A tyrosine sits on a helix of the ribonuclease P protein component from a Clostridiales bacterium, among a leucine, a phenylalanine and several basic residues. That surface was the site for a 64-residue minibinder. Every structure and every effect on binding described here was computed, not measured.

Target sequence: MKKTVSLCDNRRFLILYRKGRKTAASSFVLYIKPNGLSVNRLGITVGKKAVGNAVKRNRAKRVIREAYRLCEPHIKTGYDFVIASRGKTPYMKSFFVRDELSAAFEKEKIFLNS

Starting binder: QHYSEKEKDKILDKYEKIAEEAVKAGLSKKELDRLGEIFFEFFDKNGFTEDEMNDVFMILFAGQ

Co-folded model of the target and the binder:
Amino acid sequence: MKKTVSLCDNRRFLILYRKGRKTAASSFVLYIKPNGLSVNRLGITVGKKAVGNAVKRNRAKRVIREAYRLCEPHIKTGYDFVIASRGKTPYMKSFFVRDELSAAFEKEKIFLNS
Amino acid sequence: QHYSEKEKDKILDKYEKIAEEAVKAGLSKKELDRLGEIFFEFFDKNGFTEDEMNDVFMILFAGQ
């Protein structure tokens, strides 16, 4: 990803949960907060409670990361994102999650031409 | 203090249960925020990863 770095700081995840704008979809919850930088920062979380086993948690991360990668060229920079998996994510096709993520970014006016 | 992976799993299960009970009990946003800070301080001090601690925070803050 050319315009996005990892959200590496555990406290930033907490800040996003507490203070970010959130948009729920069937496969995830998206948290958004402006960061004042020239890049985006992306955190992907998959809770043990929401998604039971490690294989499915790894799949959920891969599905969400691929969905984000396909959206990245078309979205603004300067935002922190946390994408939190729901229990359904490992059972969904990646194009479905991509379509939901794209719709969430459109709703939150994150696309470059919005 | 560092914990083994097995010990971490047990600790996380306990904290997840506490988070569930706090939400079920109807704690306010301010009370849940305070719990989140207390939990974060413990997890950060003891070397828990973001995936490990965020599971607990998903429970604590998912209903906001």

## Step 1: Position 50

The first substitution was glutamate 50 to methionine, in the binder's third helix, where the glutamate rested against target Phe13. Computed binding went up. Met50 reached target Asn10, Phe13, Tyr17 and Thr45, and its flexible, nonpolar chain probably suited the aromatic rings better than a carboxylate had. This design became the running best.

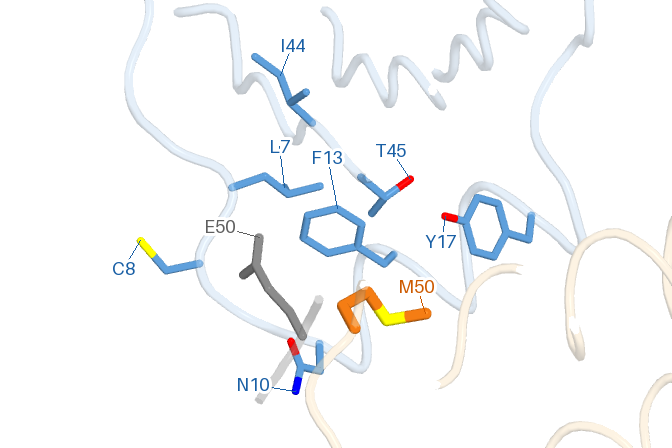
Glutamate 50 to methionine near Asn10, Phe13, Tyr17 and Thr45, with the old side chain gray, the new one orange and target residues blue. Each close-up shows one of several predicted models, with close polar atoms joined by dashes; the text goes by what most predictions agree on, which may be fewer bonds.

## Step 2: Position 54

One turn along, binder Asn54 hydrogen-bonded to target Tyr17 and Thr45 and lay against Gly47. Changing asparagine 54 to histidine gave a predicted gain and was carried forward. His54 kept the Tyr17 bond and the Gly47 contact but lost Thr45. The ring may have filled the space better, though the contacts alone did not explain the gain.

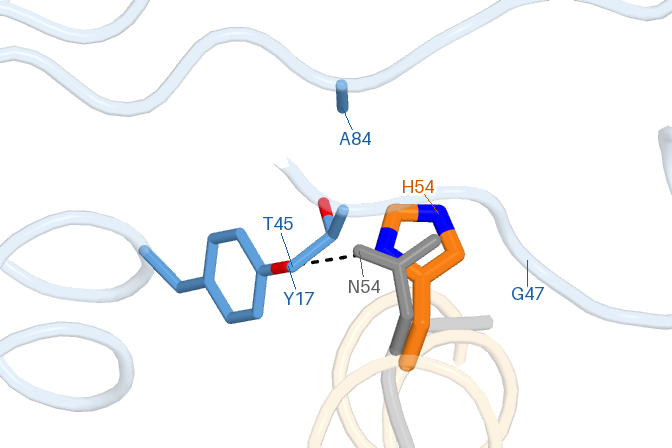
Asparagine 54 to histidine, with target Tyr17, Thr45 and Gly47.

## Step 3: Position 50

Next came methionine 50 to glutamine, at a residue now touching target Asn10, Phe13 and Tyr17. Computed binding held steady, so methionine stayed. Gln50 kept Phe13 and hydrogen-bonded to Tyr17, suggesting that a neutral chain of similar length could trade some packing for a polar bond.

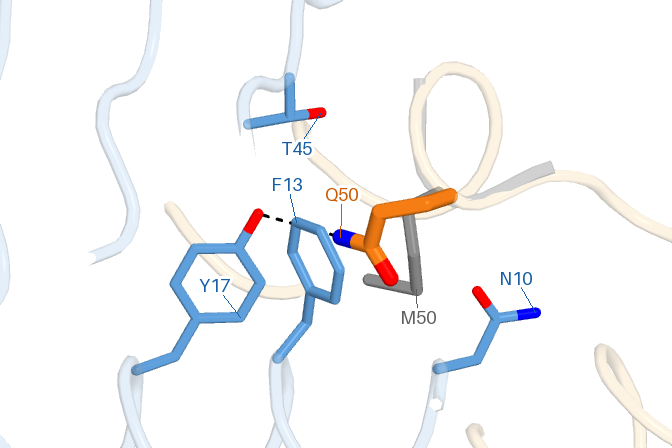
Methionine 50 to glutamine, with target Asn10, Phe13 and Tyr17.

## Step 4: Position 36

In the binder's second helix, Gly36 only grazed target Leu14. With glycine 36 to histidine, computed binding went down. The histidine merely brushed target Arg18, while binder Asp33 stopped packing against that arginine. The added bulk may have disturbed its neighbors, and glycine was retained.

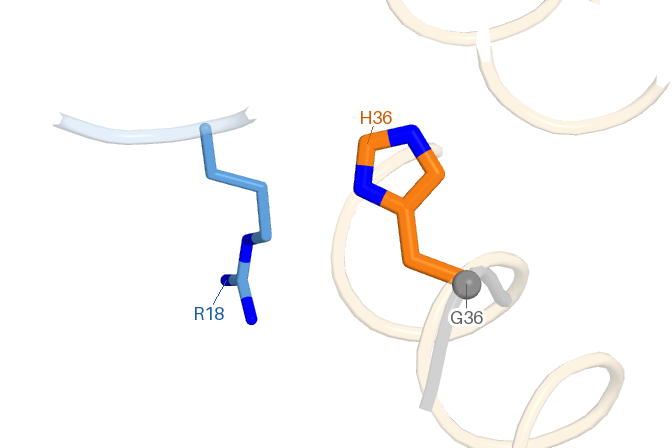
Glycine 36 to histidine, with target Arg18.

## Step 5: Position 58

Methionine 58 to alanine shortened a third-helix side chain that leaned on target Tyr17. The result was a predicted gain and a new running best. Ala58 scarcely reached target Tyr31, but binder His54 and Phe61 now packed against Tyr17, and the backbone of binder Ala62 hydrogen-bonded to target Lys22. Removing bulk apparently let the neighboring rings settle closer.

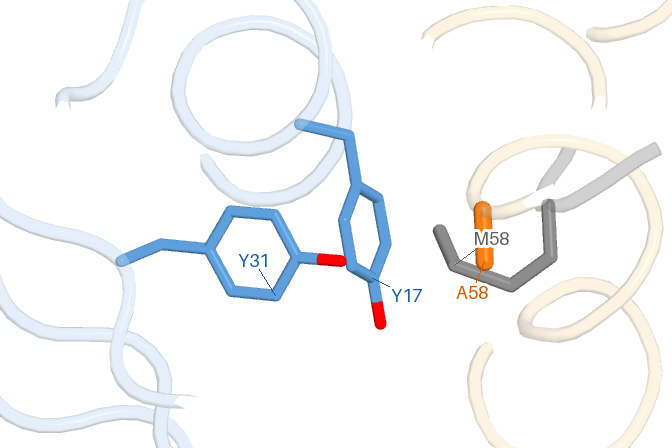
Methionine 58 to alanine, with target Tyr17 and Tyr31.

## Step 6: Positions 50 and 62

This step paired methionine 50 to serine with alanine 62 to tyrosine. Met50 covered target Asn10, Phe13 and Tyr17, and Ala62, in the binder's tail, made the backbone bond to Lys22. Computed binding fell sharply, and the pair was dropped. Ser50 reached only Phe13, and Tyr62 found no lasting partner. Either change could have been responsible.

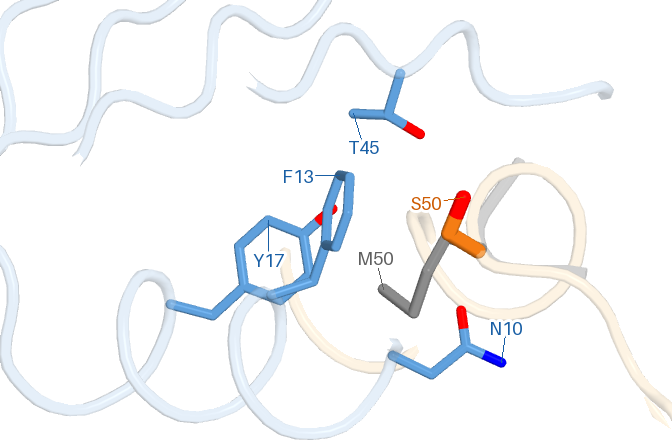
Methionine 50 to serine, with target Asn10, Phe13 and Tyr17.

## Step 7: Position 31

Glutamate 31 to glutamine removed a charge from a second-helix residue with no stable target contact. Predicted binding was essentially unchanged. The glutamine also stayed clear of the target and was not adopted.

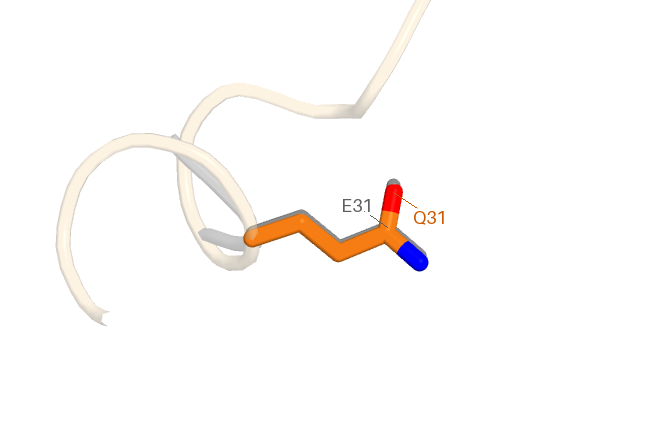
Glutamate 31 to glutamine, with no target residue near enough to draw.

## Step 8: Position 57

Binder Phe57, in the third helix, pressed against target Leu14 and Tyr17. Replacing it, phenylalanine 57 to methionine, brought a predicted loss. Met57 touched the same two residues, so the difference probably lay in fit, with a flat, rigid ring covering them better than a flexible chain. Phenylalanine stayed.

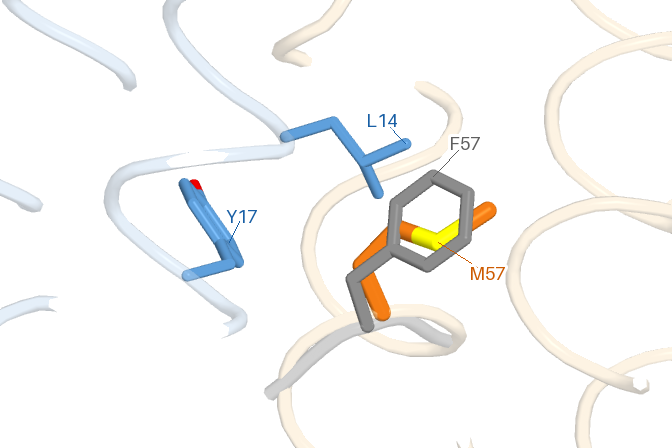
Phenylalanine 57 to methionine, with target Leu14 and Tyr17.

## Step 9: Position 61

Phenylalanine 61 to methionine made the same exchange a turn later, where the binder's ring spanned target Leu14, Tyr17 and Arg18. Computed binding went down steeply. Met61 kept only Arg18, and binder His54 and Phe57 also lost their packing on Tyr17. The ring, which was retained, seemed to support the whole cluster around that tyrosine.

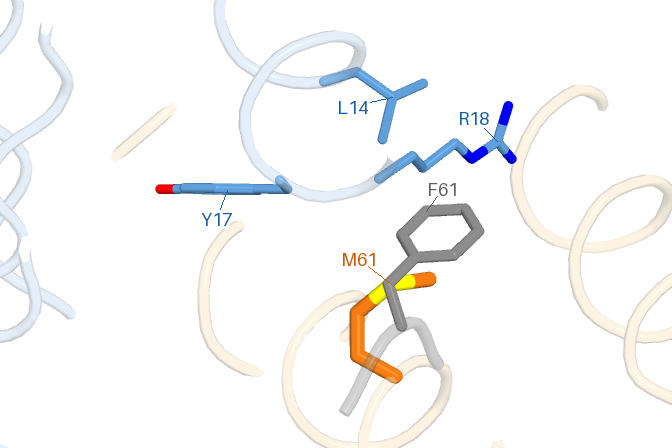
Phenylalanine 61 to methionine, with target Leu14, Tyr17 and Arg18.

## Step 10: Position 40

From the second helix, binder Phe40 lay across target Asn10, Arg11 and Leu14. Phenylalanine 40 to valine produced a predicted loss and was discarded. Val40 still touched all three but probably buried less surface, and binder Met50 slipped off target Tyr17.

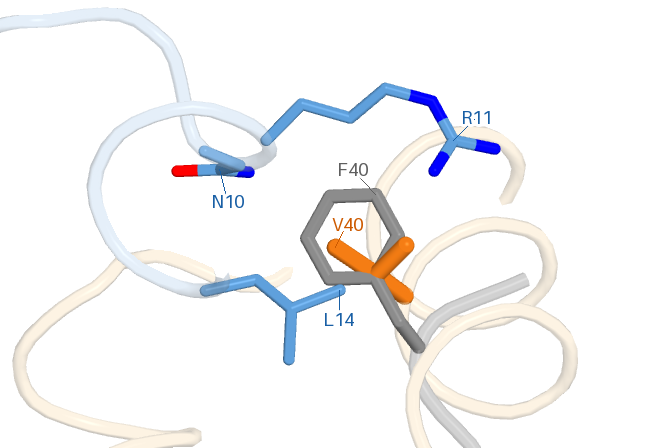
Phenylalanine 40 to valine, with target Asn10, Arg11 and Leu14.

## Step 11: Position 13

Aspartate 13 to glutamate lengthened a first-helix acid that formed a salt bridge with target Lys49. Computed binding hardly moved, and aspartate remained. Glu13 made no persistent contact, so this bridge appeared dispensable, perhaps because binder Glu16 also paired with that lysine.

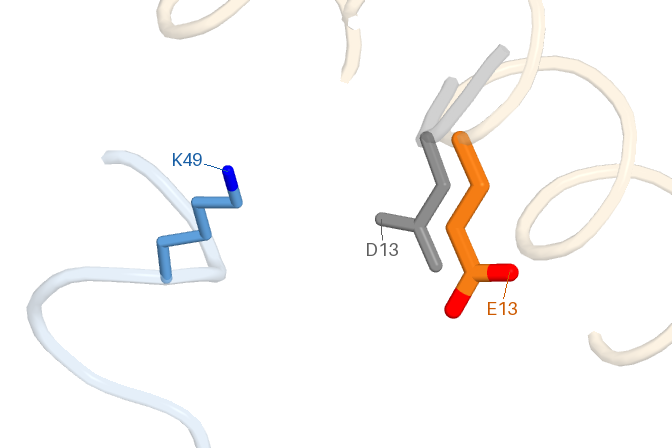
Aspartate 13 to glutamate, with target Lys49.

## Step 12: Position 38

Isoleucine 38 to lysine put a charge at a second-helix position lacking any regular target contact. There was no clear predicted change. The lysine did not engage the target either, and the running best stood.

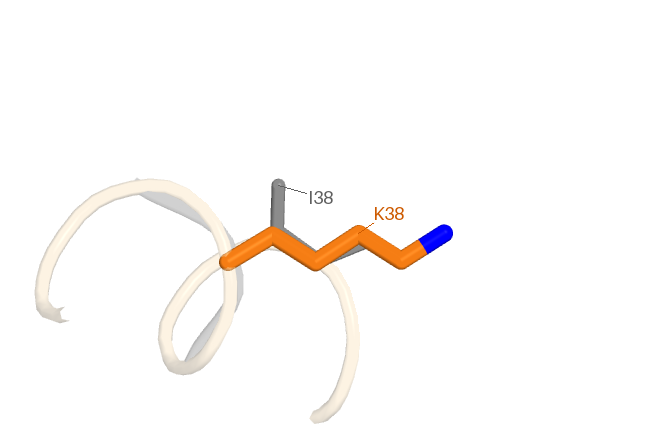
Isoleucine 38 to lysine, with no target residue within drawing range.

## Step 13: Position 54

Histidine 54 to asparagine restored the binder's original residue where the histidine hydrogen-bonded to target Tyr17 and packed against both it and Gly47. A large predicted loss followed, so histidine stayed. Asn54 kept the hydrogen bond and Gly47 but not the packing on Tyr17. The ring's surface therefore seemed to add something a bond alone could not.

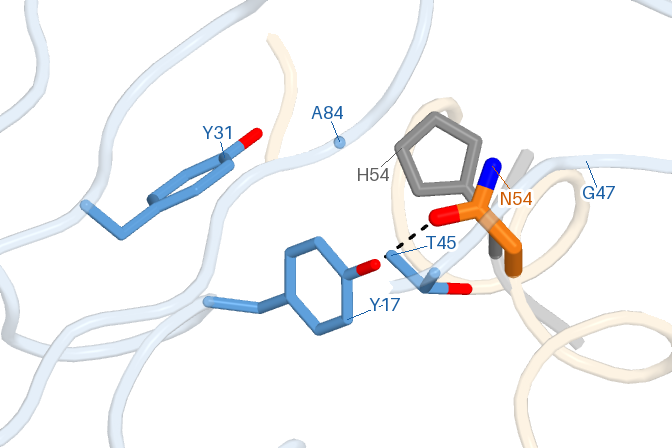
Histidine 54 to asparagine, with target Tyr17, Thr45 and Gly47.

## Step 14: Positions 16 and 54

Glutamate 16 to isoleucine was combined with histidine 54 to asparagine. Binder Glu16, in the first helix, lay against target Lys49 and salt-bridged to it, while His54 met Tyr17 and Gly47. Computed binding went down, and neither was kept. Ile16 retained the packing without the bridge. Asn54 touched target Thr45 but again did not pack on Tyr17. The loss was milder than with asparagine alone, so the isoleucine may have partly compensated.

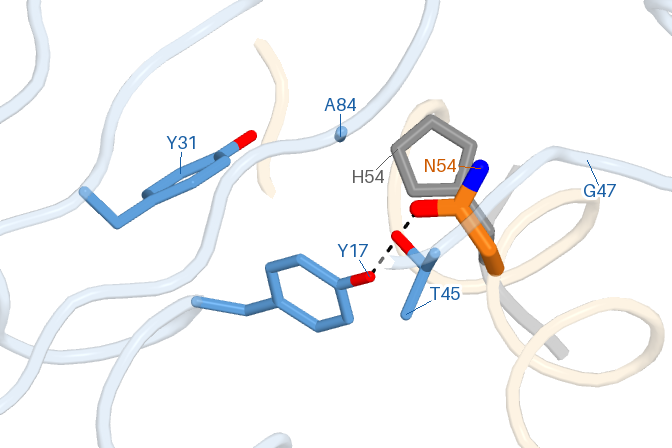
Histidine 54 to asparagine in the double substitution, with target Tyr17, Thr45 and Gly47.

## Step 15: Positions 40 and 61

Phenylalanine 40 to asparagine and phenylalanine 61 to threonine replaced two binder rings that shared target Leu14. The first also touched Asn10 and Arg11, the second Tyr17 and Arg18. The predicted loss was large, and both rings stayed. Asn40 kept only Leu14. Thr61 lost Leu14, although it took over the backbone bond to target Lys22. Small polar residues probably covered this patch poorly, but their separate costs were unresolved.

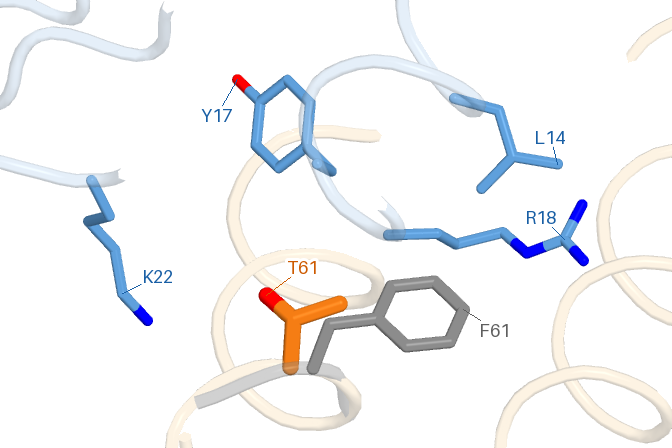
Phenylalanine 61 to threonine, with target Leu14, Tyr17, Arg18 and Lys22.

## Step 16: Positions 41 and 48

Glutamate 41 to arginine came with phenylalanine 48 to methionine. Binder Glu41, in the second helix, salt-bridged to target Arg11, and Phe48, in the following loop, skimmed target Asn10. Computed binding went up, and both entered the running best. Arg41 placed a like charge near Arg11, and Met48 still only skimmed Asn10. These contacts did not account for the gain, and neither substitution was tested alone.

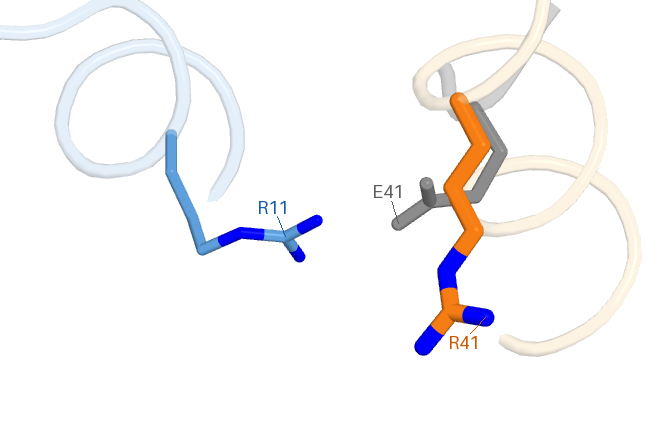
Glutamate 41 to arginine, with target Arg11.

## Step 17: Position 20

Glutamate 20 to lysine reversed a first-helix charge that had no consistent target partner. Computed binding stayed level. The lysine found no partner either and was not carried forward.

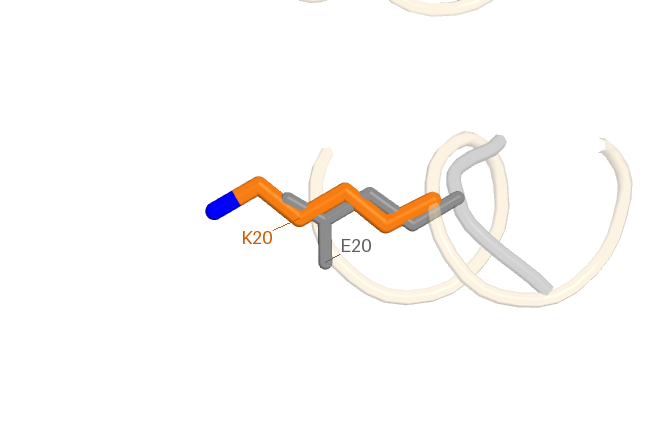
Glutamate 20 to lysine, with no target residue close enough to show.

## Step 18: Positions 40 and 57

Phenylalanine 40 to isoleucine was joined by phenylalanine 57 to methionine. Binder Phe40 touched target Asn10, Arg11 and Leu14, and Phe57 touched Leu14 and Tyr17. Computed binding dropped a long way, and the pair was rejected. Ile40 held only Leu14 and Met57 only Tyr17. The loss exceeded that from Met57 alone, suggesting that both rings contributed.

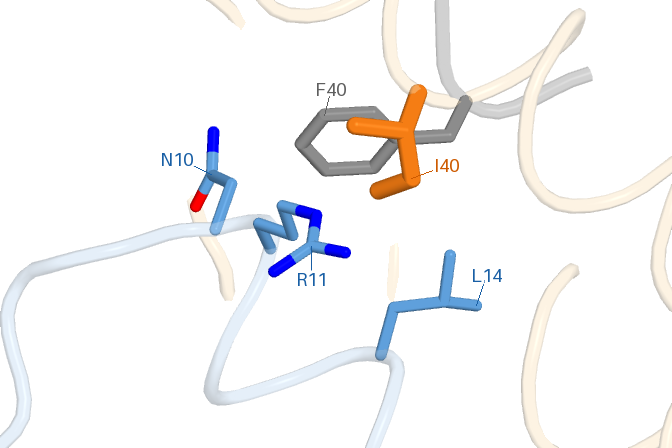
Phenylalanine 40 to isoleucine, with target Asn10, Arg11 and Leu14.

## Step 19: Position 24

Lysine 24 to alanine trimmed a first-helix residue that stood apart from the target. Predicted binding was about the same. Alanine likewise made no lasting contact, and lysine remained.

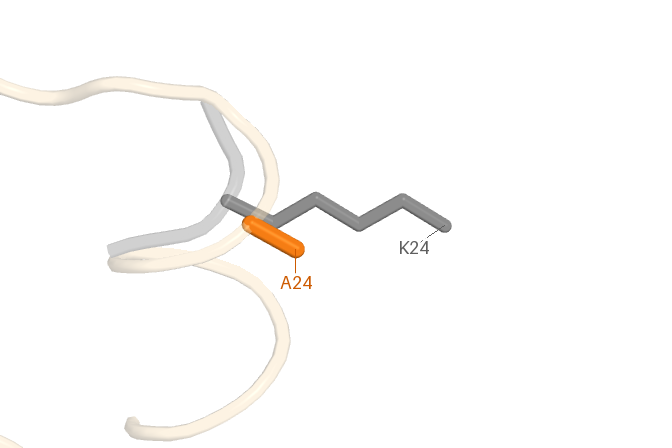
Lysine 24 to alanine, with no target residue near enough to appear.

## What the target favors

The best design came from step 16 and carried Arg41, Met48, Met50, His54 and Ala58. Its computed binding was far above that of the start, with a confidently predicted interface.

Final binder: QHYSEKEKDKILDKYEKIAEEAVKAGLSKKELDRLGEIFFRFFDKNGMTMDEMHDVFAILFAGQ

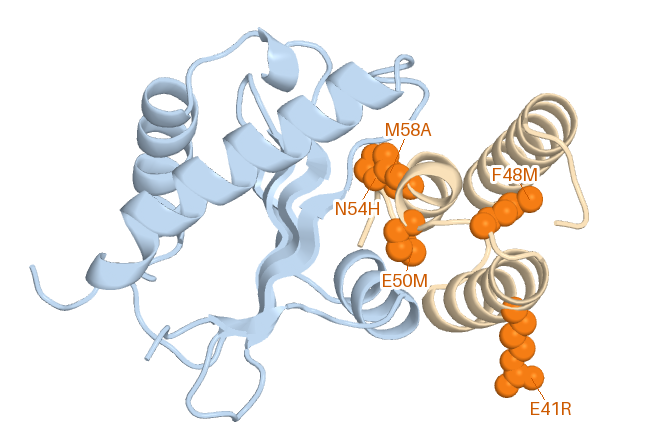
The final complex, with the target pale blue, the binder pale orange and side chains that differ from the start as orange spheres.

The predictions favored rings around target Leu14 and Tyr17: phenylalanine at binder positions 40, 57 and 61, and at 54 a histidine that both packed against the tyrosine and hydrogen-bonded to it. Position 50 suited a long, neutral side chain, methionine or glutamine, reaching Phe13 and Tyr17. Small residues were preferred at 36 and 58.

Around this core, binder acids met the target's positive charges: Glu5 and Asp9 with Lys48, Asp13 and Glu16 with Lys49, Asp33 with Arg18, Glu37 with Arg11, and Asp51 with Lys61. Most were never varied, and the bridges from positions 13 and 41 could be lost without a net predicted cost. Substitutions away from the interface made little difference. Above all, the predictions argued against replacing the central rings with smaller or more flexible side chains, or adding bulk at position 36.